# An antibody Fv against a Mycolicibacterium smegmatis adhesin/hemolysin

The binder covers a patch of the Mycolicibacterium smegmatis adhesin/hemolysin where the end of a helix and the following loop lie beside largely hydrophobic strands, with acidic residues nearby. Every structure and binding effect described here is predicted by computation, not measured.

Target: MDPSNVNNGGKWQAWQQIGYDVDSEVGRQSAASDVVAQIQSQLGSTPAEALPATKWGDRFQVNVPISGPSGDGTLVTVWQVENGVPRMITNFLKVWK

Starting Fv: VH: EVKLVESGGGLVKPGGSLKLSCAASGFTLEKLYMSWVRQTPEKRLEWVVSIKLGEKPKYLDSVKGRFTVSRDNARNILYLQMTSLRSEDTAMYFCAREVLRILLFYFVMDVWGAGTSVTVSS VL: DVLMTQTPLSLPVSLGDQASISCRSSQTLVKNNNYNAVDWFLQKPGQSPKLLIYKTSNRYSGVPDRFSGSGSGTDFTLKISRVEAEDLGVYYCFQRGTDTNTFGGGTKLEIK

Computed backbone of the complex, before any changes:
């Protein structure tokens, strides 16, 4: 699992809504570590959904449940597959009230 | 809860037709790959057909031209239209969903229905 | 077409025994989207098949660690370290091919 694939540009608001401390460097590092651990524990067992292909090949979406300190969300991950090798190309967190 | 329920089986004469249904709940059938698998009276399992987004279905050679898989995405139902039925088509018919394990890039049939029985007899 | 041959056809055991089931394919599948691997299913009486092992050696969710799979090329093995009553039934291996997919003939695990 690649921690650099967790998108935090302009999108920290959703992470804050489920209780992560996004305002300090220590808080952001702690959040990233926790989220990566949850992704690693669940990604291999979470079914992937097919998306329309692109000129670079097949794409899939994997929806990973995330439990934050004060709420839950769904990390939507989108994967590009080339020669049988998956690569995450984007992600974003969806939060329910 | 993820669930598949087959229906439409029965007794039919050779040369006859049946249309099997597989109702899916707990997931969107259109977004996943689906298969029909049958089990003969001798307990042999045979893969019959798979349907995948954006691709033509792939069929077991012995049913090609006689069976047609289709789906109604609005109702979340998978179908198997069977025609020109033969005695060797007698089996319990299961539908199964196929999910991709993204890290291994490997498809698995992880959830099966309970099956519907088809008997082709004179 | 790939032929999958399982041995033995019937495997009588006492509870607590170690069990070993073999699956052999008639050819190695070597194509771009080919999986040179097998899945293992258990079918208990009156039930549909249940996934145990996928891609040769990966246990599916909820499958006890007494089940293990191994193999490569054309030879694959499912092992049960200590057979329990809930493990009885018919085991099937399964392999995906280029155009078709094939199950083995089954191995019935039963009490002596």
């Amino acid at each position: 699992m690649d921690p650099s694939n967790v998108n935090n540009g302009g999108k920290w608001q959703a992470w804050q809504q489920i209780g992560y401390d996004v305002d300090s460097e220590v808080g952001r590092q702690s959040a990233a570590s926790d989220v990566v651990a949850q992704i690693q524990s669940q990604l291999g067992s979470t079914p992937a959904e097919a998306l329309p292909a692109t000129k670079w090949g097949d794409r899939f979406q994997v929806n990973v449940p995330i439990s934050g300190p004060s709420g839950d969300g769904t990390l939507v991950t989108v994967w590009q597959v080339e020669n049988g090798v998956p690569r995450m190309i984007t992600n974003f967190l969806k939060v329910w009230k | 809860e993820v669930k598949l329920v087959e229906s439409g089986g029965g007794l039919v004469k050779p040369g006859g037709s049946l249309k099997l249904s597989c109702a899916a709940s707990g997931f969107t059938l259109e977004k996943l790959y689906m298969s029909w698998v049958r089990q003969t009276p001798e307990k042999r399992l045979e893969w019959v057909v798979s349907i995948k987004l954006g691709e033509k279905p792939k069929y077991l050679d012995s049913v090609k031209g006689r069976f047609t898989v289709s789906r109604d995405n609005a109702r979340n139902i998978l179908y198997l239209q069977m025609t020109s039925l033969r005695s060797e088509d007698t089996a319990m018919y299961f539908c199964a969903r196929e999910v991709l394990r993204i890290l291994l890039f490997y498809f698995v049939m992880d959830v099966w229905g309970a099956g519907t029985s088809v008997t082709v007899s004179s | 077409d790939v032929l999958m041959t399982q041995t033995p056809l019937s495997l009588p055991v006492s509870l607590g025994d170690q069990a070993s089931i073999s699956c052999r394919s008639s050819q190695t599948l070597v194509k771009n989207n080919n999986y040179n691997a097998v899945d293992w299913f258990l079918q208990k009486p009156g039930q549909s098949p249940k996934l145990l092992i996928y891609k040769t050696s990966n246990r599916y969710s909820g499958v006890p660690d007494r089940f293990s799979g191994s193999g490569s090329g054309t030879d694959f093995t499912l092992k049960i370290s200590r057979v329990e009553a809930e493990d009885l039934g018919v085991y099937y291996c399964f392999q995906r091919g280029t155009d078709t997919n094939t199950f083995g003939g089954g191995t019935k695990l039963e009490i002596k």

Numbering is sequential along each chain. Binder residues are marked VH or VL, and unmarked ones belong to the target. Each design is made from and compared with the template, the best design so far.

Design 1. Arginine goes in place of VH Lys31, a CDR-H1 residue that forms a salt bridge with Glu49 and a backbone hydrogen bond with Ala50. The change is predicted to be neutral, and the template stands. Arginine keeps both interactions, so either positive side chain seems to serve.

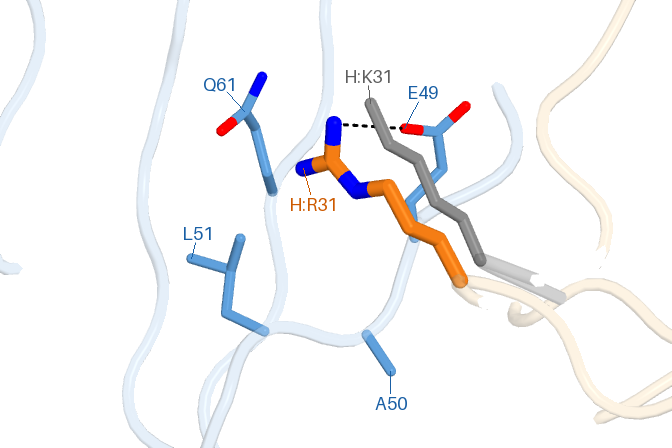
Arginine in place of VH Lys31 near Glu49 and Ala50, with the old side chain gray, the new one orange and target residues blue. Dashes in these pictures mark polar contacts in a single prediction; the text goes by what most predictions agree on, which may be fewer bonds.

Design 2. Serine takes the place of VL Tyr54, a framework residue with no stable target contact. Predicted affinity falls, and serine is dropped. The complex cannot be modelled reliably. Direct contacts do not explain this, though the ring may support the binding loops.

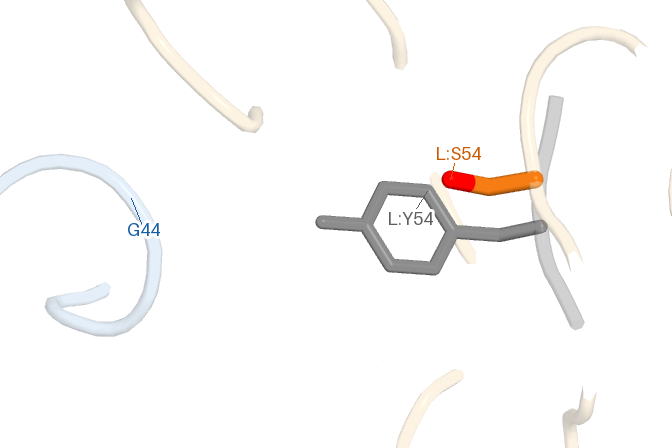
Serine in place of VL Tyr54, with Gly44.

Design 3. This design has tryptophan in place of VH Leu100, which sits in CDR-H3 against Ala48 and Phe60 and hydrogen-bonds to Ala48 backbone to backbone. It is predicted to be strongly deleterious and is discarded. No dependable binding position emerges, perhaps because the indole is too large for the space.

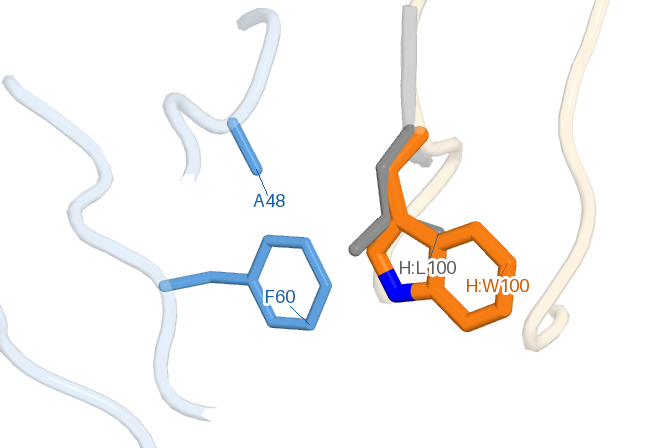
Tryptophan in place of VH Leu100, overlaid on the template's pose with Ala48 and Phe60.

Design 4. In CDR-H3, threonine replaces VH Arg101, which hydrogen-bonds to the backbone of Gly44 and Ser45. Phenylalanine replaces VH Ile102, which nestles among Leu43, Phe60, Val62, Trp79 and Pro86. Predicted affinity falls sharply, and neither is kept. The binder's placement becomes uncertain. The ring may overfill this hydrophobic pocket, but the lost hydrogen bonds could also matter.

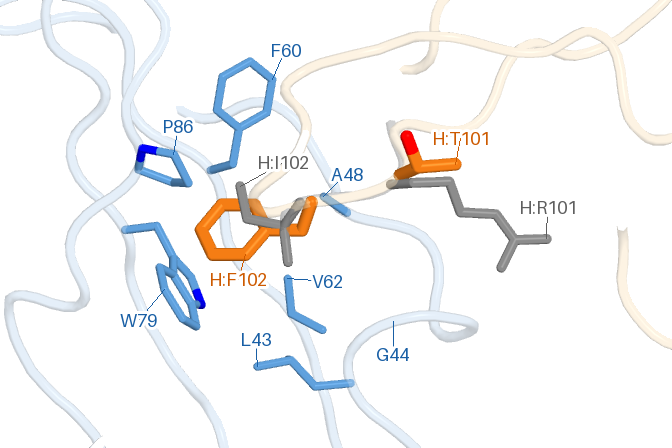
Threonine at VH 101 and phenylalanine at VH 102, overlaid on the template's pose near Leu43, Gly44, Phe60 and Trp79.

Design 5. Glycine goes in place of VH Leu53, which touches Ala50 from CDR-H2, and leucine in place of VH Phe105, which lies on Phe60, Val81 and Gly84 from CDR-H3. Predicted affinity hardly moves, so the template stays. Glycine loses its contact, while leucine trades Phe60 for Val85 and Pro86. Both may be tolerated, or their effects may cancel.

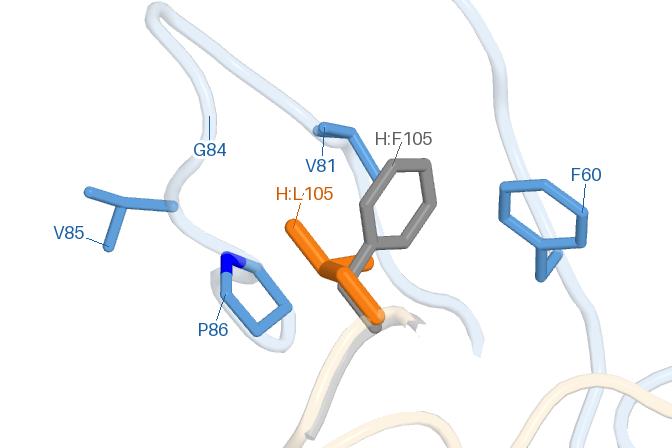
Leucine in place of VH Phe105, with Phe60, Val81, Gly84, Val85 and Pro86.

Design 6. Tyrosine alone replaces VH Phe105, the ring against Phe60, Val81 and Gly84. This is predicted to stabilize the complex and becomes the template. Tyrosine retains those contacts and adds Pro86. The hydroxyl shows no hydrogen bond to the target, so fuller packing is the likelier reason.

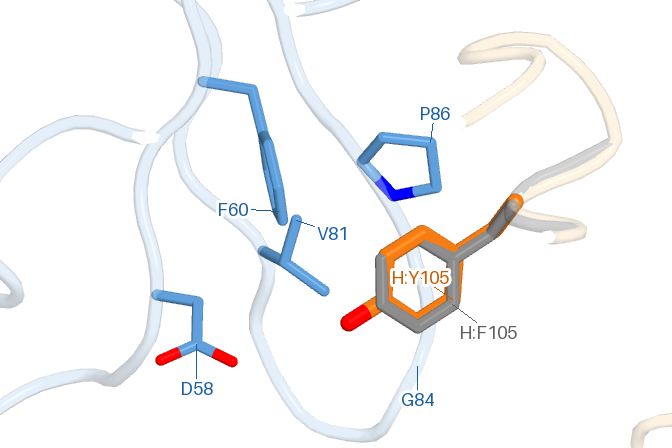
Tyrosine in place of VH Phe105, with Phe60, Val81, Gly84 and Pro86.

Design 7. Methionine replaces VH Leu53, which now only grazes Ala50, Leu51 and Pro52, and phenylalanine replaces VH Tyr105, which reaches Pro86. The pair is expected to hurt and is set aside. Methionine sits more closely on all three loop residues, but phenylalanine loses Pro86. Undoing design 6 may be explanation enough.

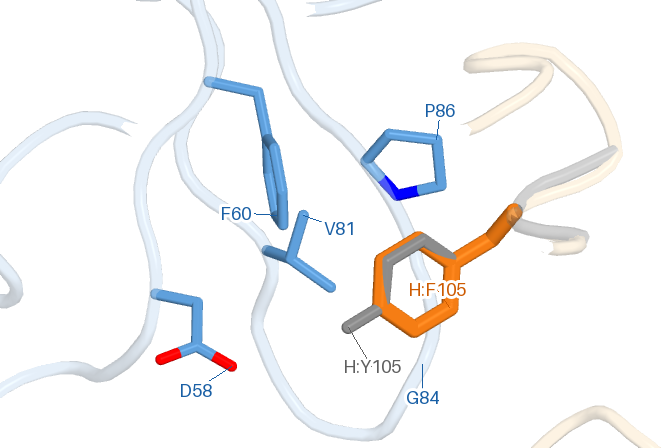
Phenylalanine in place of VH Tyr105, with Phe60, Val81, Gly84 and Pro86.

Design 8. Threonine stands in place of VH Tyr33, a CDR-H1 residue brushing Asp58 and Phe60, again with phenylalanine in place of VH Tyr105. Predicted affinity falls, leaving the template unchanged. Threonine makes no lasting contact and Pro86 is lost again, apparently outweighing any relief as VH Glu55 leaves the like-charged Asp58. Threonine's own share is unclear.

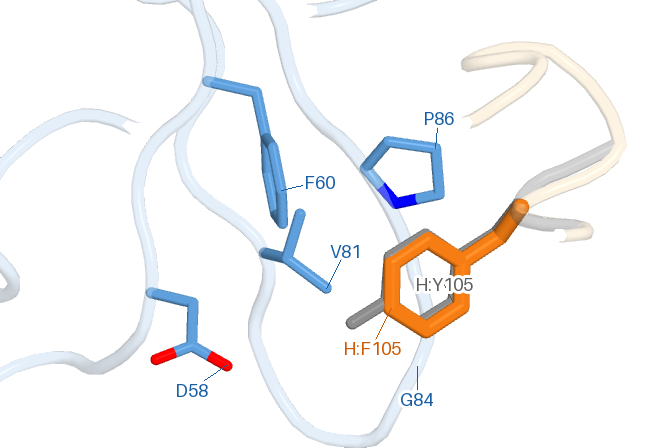
Phenylalanine in place of VH Tyr105, shown with Asp58, Phe60, Val81 and Pro86.

Design 9. Valine replaces VH Ile102 in the hydrophobic pocket, and methionine replaces its neighbor VH Leu103, which rests on Leu43 and Gly44. The design is predicted to destabilize the complex greatly and is not kept. Valine holds only Val62 and Trp79, while methionine exchanges Gly44 for Trp79. An underfilled pocket is plausible, although neither substitution is tested alone.

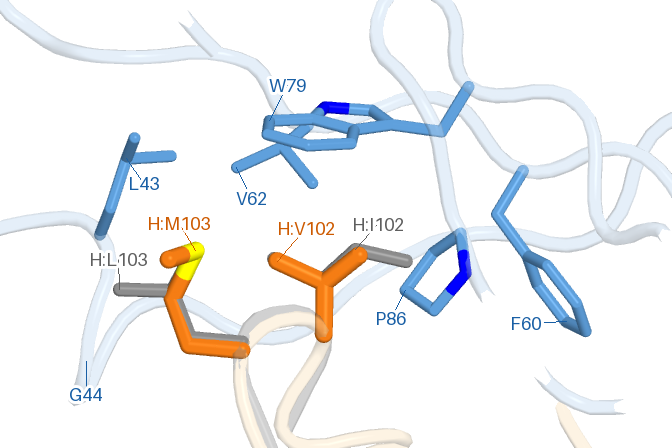
Valine at VH 102 and methionine at VH 103, with Leu43, Gly44, Phe60, Val62, Trp79 and Pro86.

Design 10. Arginine goes in place of the pocket residue VH Ile102, and isoleucine in place of VH Phe107, which contacts Phe60 from CDR-H3. Together they are expected to hurt badly, and both are dropped. The model settles on no reliable arrangement. Burying a charge among hydrocarbons is probably costly, and losing the aromatic contact may add to it.

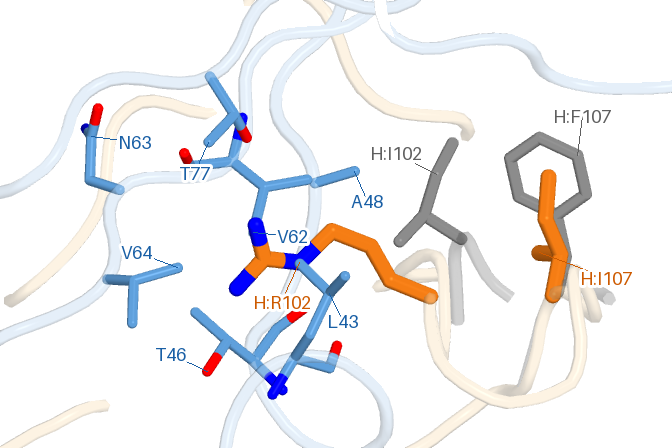
Arginine at VH 102 and isoleucine at VH 107, overlaid on the template's pose with Leu43, Ala48 and Val62.

Design 11. Serine replaces VH Val99, which touches Pro47 from CDR-H3, and lysine replaces VH Arg101, here hydrogen-bonded to the Ser45 backbone. The predicted effect is neutral, and the template stands. Serine still meets Pro47 and lysine bonds to the Gly44 backbone instead, so each seems an adequate stand-in.

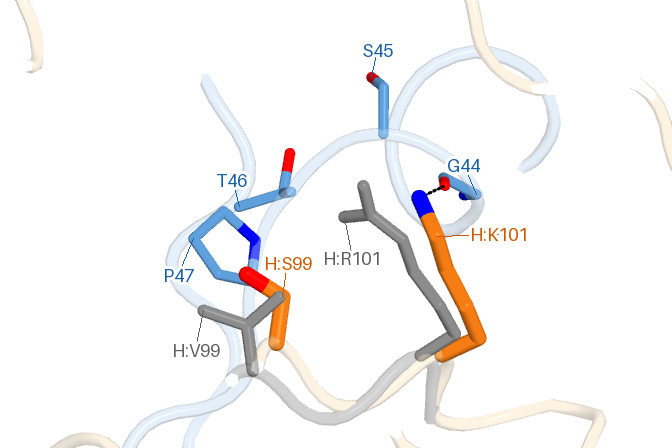
Serine at VH 99 and lysine at VH 101, with Gly44, Ser45, Thr46 and Pro47.

Design 12. Glycine takes the place of VH Arg101 beside Ser45, and phenylalanine that of VH Tyr105 beside Pro86. Predicted affinity drops steeply, and neither is retained. The bound arrangement is uncertain. Earlier phenylalanine designs kept a defined interface, so glycine probably contributes, by removing contact or loosening CDR-H3.

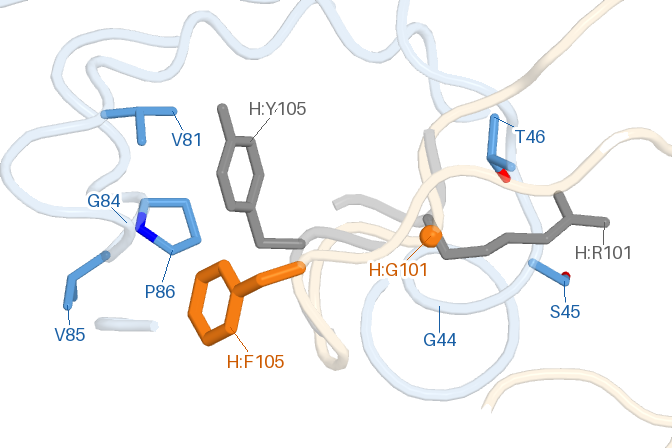
Glycine at VH 101 and phenylalanine at VH 105, overlaid on the template's pose with Gly44, Ser45, Val81 and Pro86.

Design 13. Glycine alone replaces VH Leu103, which covers Leu43 and Gly44. It is predicted to be deleterious, so leucine stays. The position loses touch with the target, and a hydrogen bond gained between VH Arg101 and the Gly44 backbone does not compensate. The helix end appears to need hydrophobic cover.

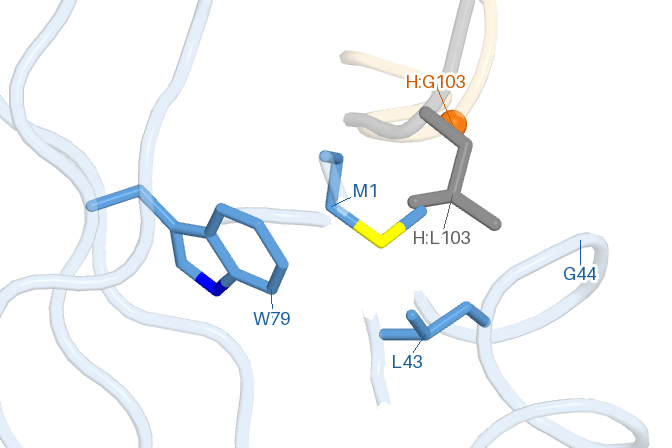
Glycine in place of VH Leu103, with Leu43, Gly44 and Trp79.

Design 14. Tyrosine goes in place of VH Arg101, the hydrogen-bond partner of Ser45, and isoleucine in place of VH Leu103, on Leu43 and Gly44. Predicted affinity rises, and both enter the template. Tyrosine gives up the hydrogen bond to lie along Ser45, Thr46 and Pro47, while isoleucine keeps leucine's contacts. Broader packing may explain the gain, but the credit cannot be divided.

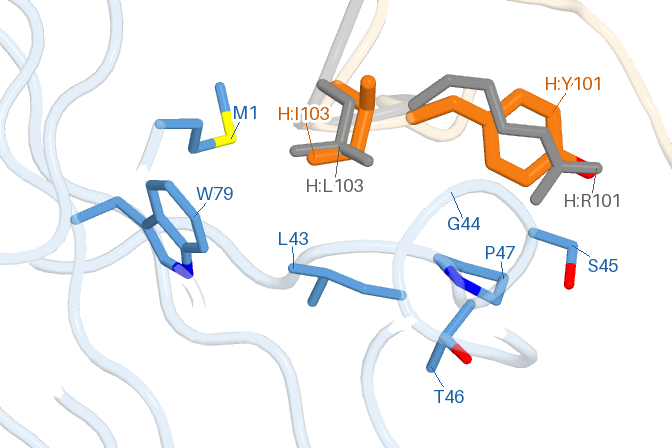
Tyrosine at VH 101 and isoleucine at VH 103, with Leu43, Gly44, Ser45, Thr46 and Pro47.

Design 15. Phenylalanine replaces VH Leu53, which skims Ala50, Leu51 and Pro52, and glutamate replaces VH Val99, on Pro47. The pair is predicted to be strongly destabilizing and is discarded. Yet phenylalanine engages all three residues, glutamate keeps Pro47, and VH Tyr105 picks up Phe60. These contacts do not explain the loss; a partly buried charge near an acidic loop might.

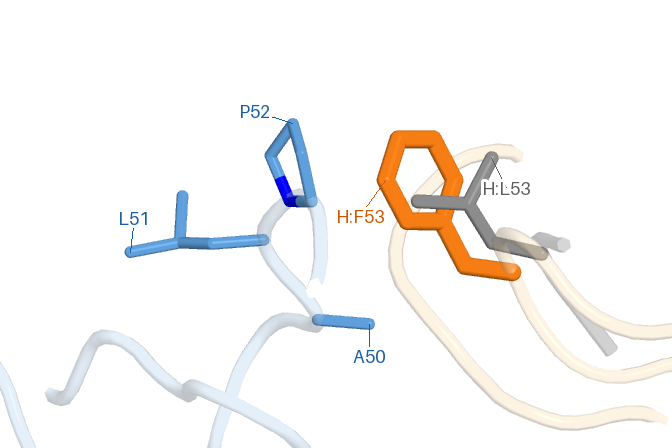
Phenylalanine in place of VH Leu53, with Ala50, Leu51 and Pro52.

Design 16. Tyrosine replaces VH Leu32, in light contact with Ala48 and Glu49 from CDR-H1, and alanine replaces VH Pro57, a CDR-H2 residue without stable target contact. The combination is expected to help and becomes the template. Neither position gains contact, but VH Tyr33 now meets Ala50, VH Leu53 settles on Ala50 and Leu51, and VH Glu55 no longer crowds Asp58. The benefit seems indirect, perhaps through repositioned loops.

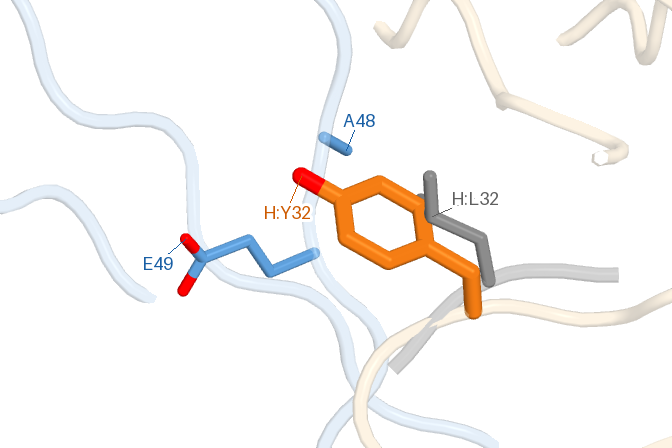
Tyrosine in place of VH Leu32, with Ala48 and Glu49.

Design 17. Arginine goes in place of VH Tyr33, now against Ala50 and Phe60, and leucine in place of VH Val99, on Pro47. The design is predicted to be deleterious and is not adopted. Leucine keeps Pro47, but arginine finds no steady partner. VH Tyr32 gains a hydrogen bond to Glu49 and VH Ile103 reaches Trp79, while VH Lys52 loses its salt bridge with Asp58, VH Leu53 leaves Leu51 and VH Phe107 leaves Phe60. Either substitution could have unsettled these neighbors.

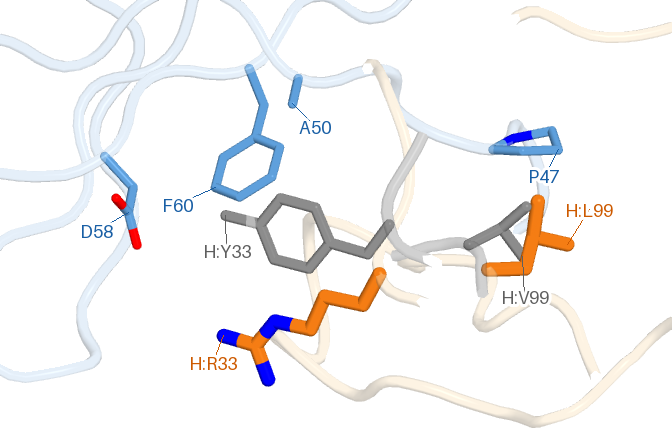
Arginine at VH 33 and leucine at VH 99, with Pro47, Ala50, Asp58 and Phe60.

The best overall is design 16, carrying VH Tyr32, Ala57, Tyr101, Ile103 and Tyr105. Its predicted affinity is far above that of the starting Fv, and its interface is modelled with confidence.

Final Fv: VH: EVKLVESGGGLVKPGGSLKLSCAASGFTLEKYYMSWVRQTPEKRLEWVVSIKLGEKAKYLDSVKGRFTVSRDNARNILYLQMTSLRSEDTAMYFCAREVLYIILYYFVMDVWGAGTSVTVSS VL: DVLMTQTPLSLPVSLGDQASISCRSSQTLVKNNNYNAVDWFLQKPGQSPKLLIYKTSNRYSGVPDRFSGSGSGTDFTLKISRVEAEDLGVYYCFQRGTDTNTFGGGTKLEIK

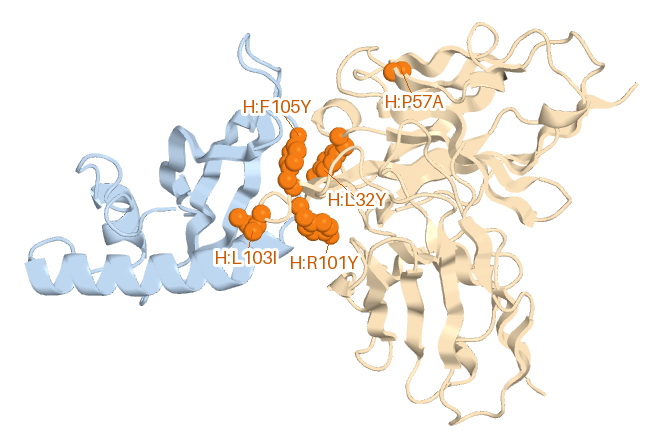
The final complex, with the target pale blue, the binder pale orange and side chains that differ from the start as orange spheres.

The predictions favor a hydrophobic CDR-H3 fitted closely to this surface. They prefer isoleucine at VH 102, in the pocket of Leu43, Val62, Trp79 and Pro86, and leucine at VH 100, against Ala48 and Phe60. Tyrosine at VH 101 paired with isoleucine at VH 103 suits the helix end and adjoining loop, and tyrosine at VH 105 covers Val81, Gly84 and Pro86. Around this core, the favored design has a small uncharged residue at VH 99, aromatic rings at VH 33 and 107 against Phe60, and positive charges at VH 31 and 52 facing Glu49 and Asp58. VH Tyr32 and Ala57 are favored together.

The predictions argue against tryptophan at VH 100, glycine at VH 103 and serine at VL 54. From paired substitutions only, they also discourage resizing or charging VH 102, glycine at VH 101, glutamate at VH 99 and removing the ring at VH 33.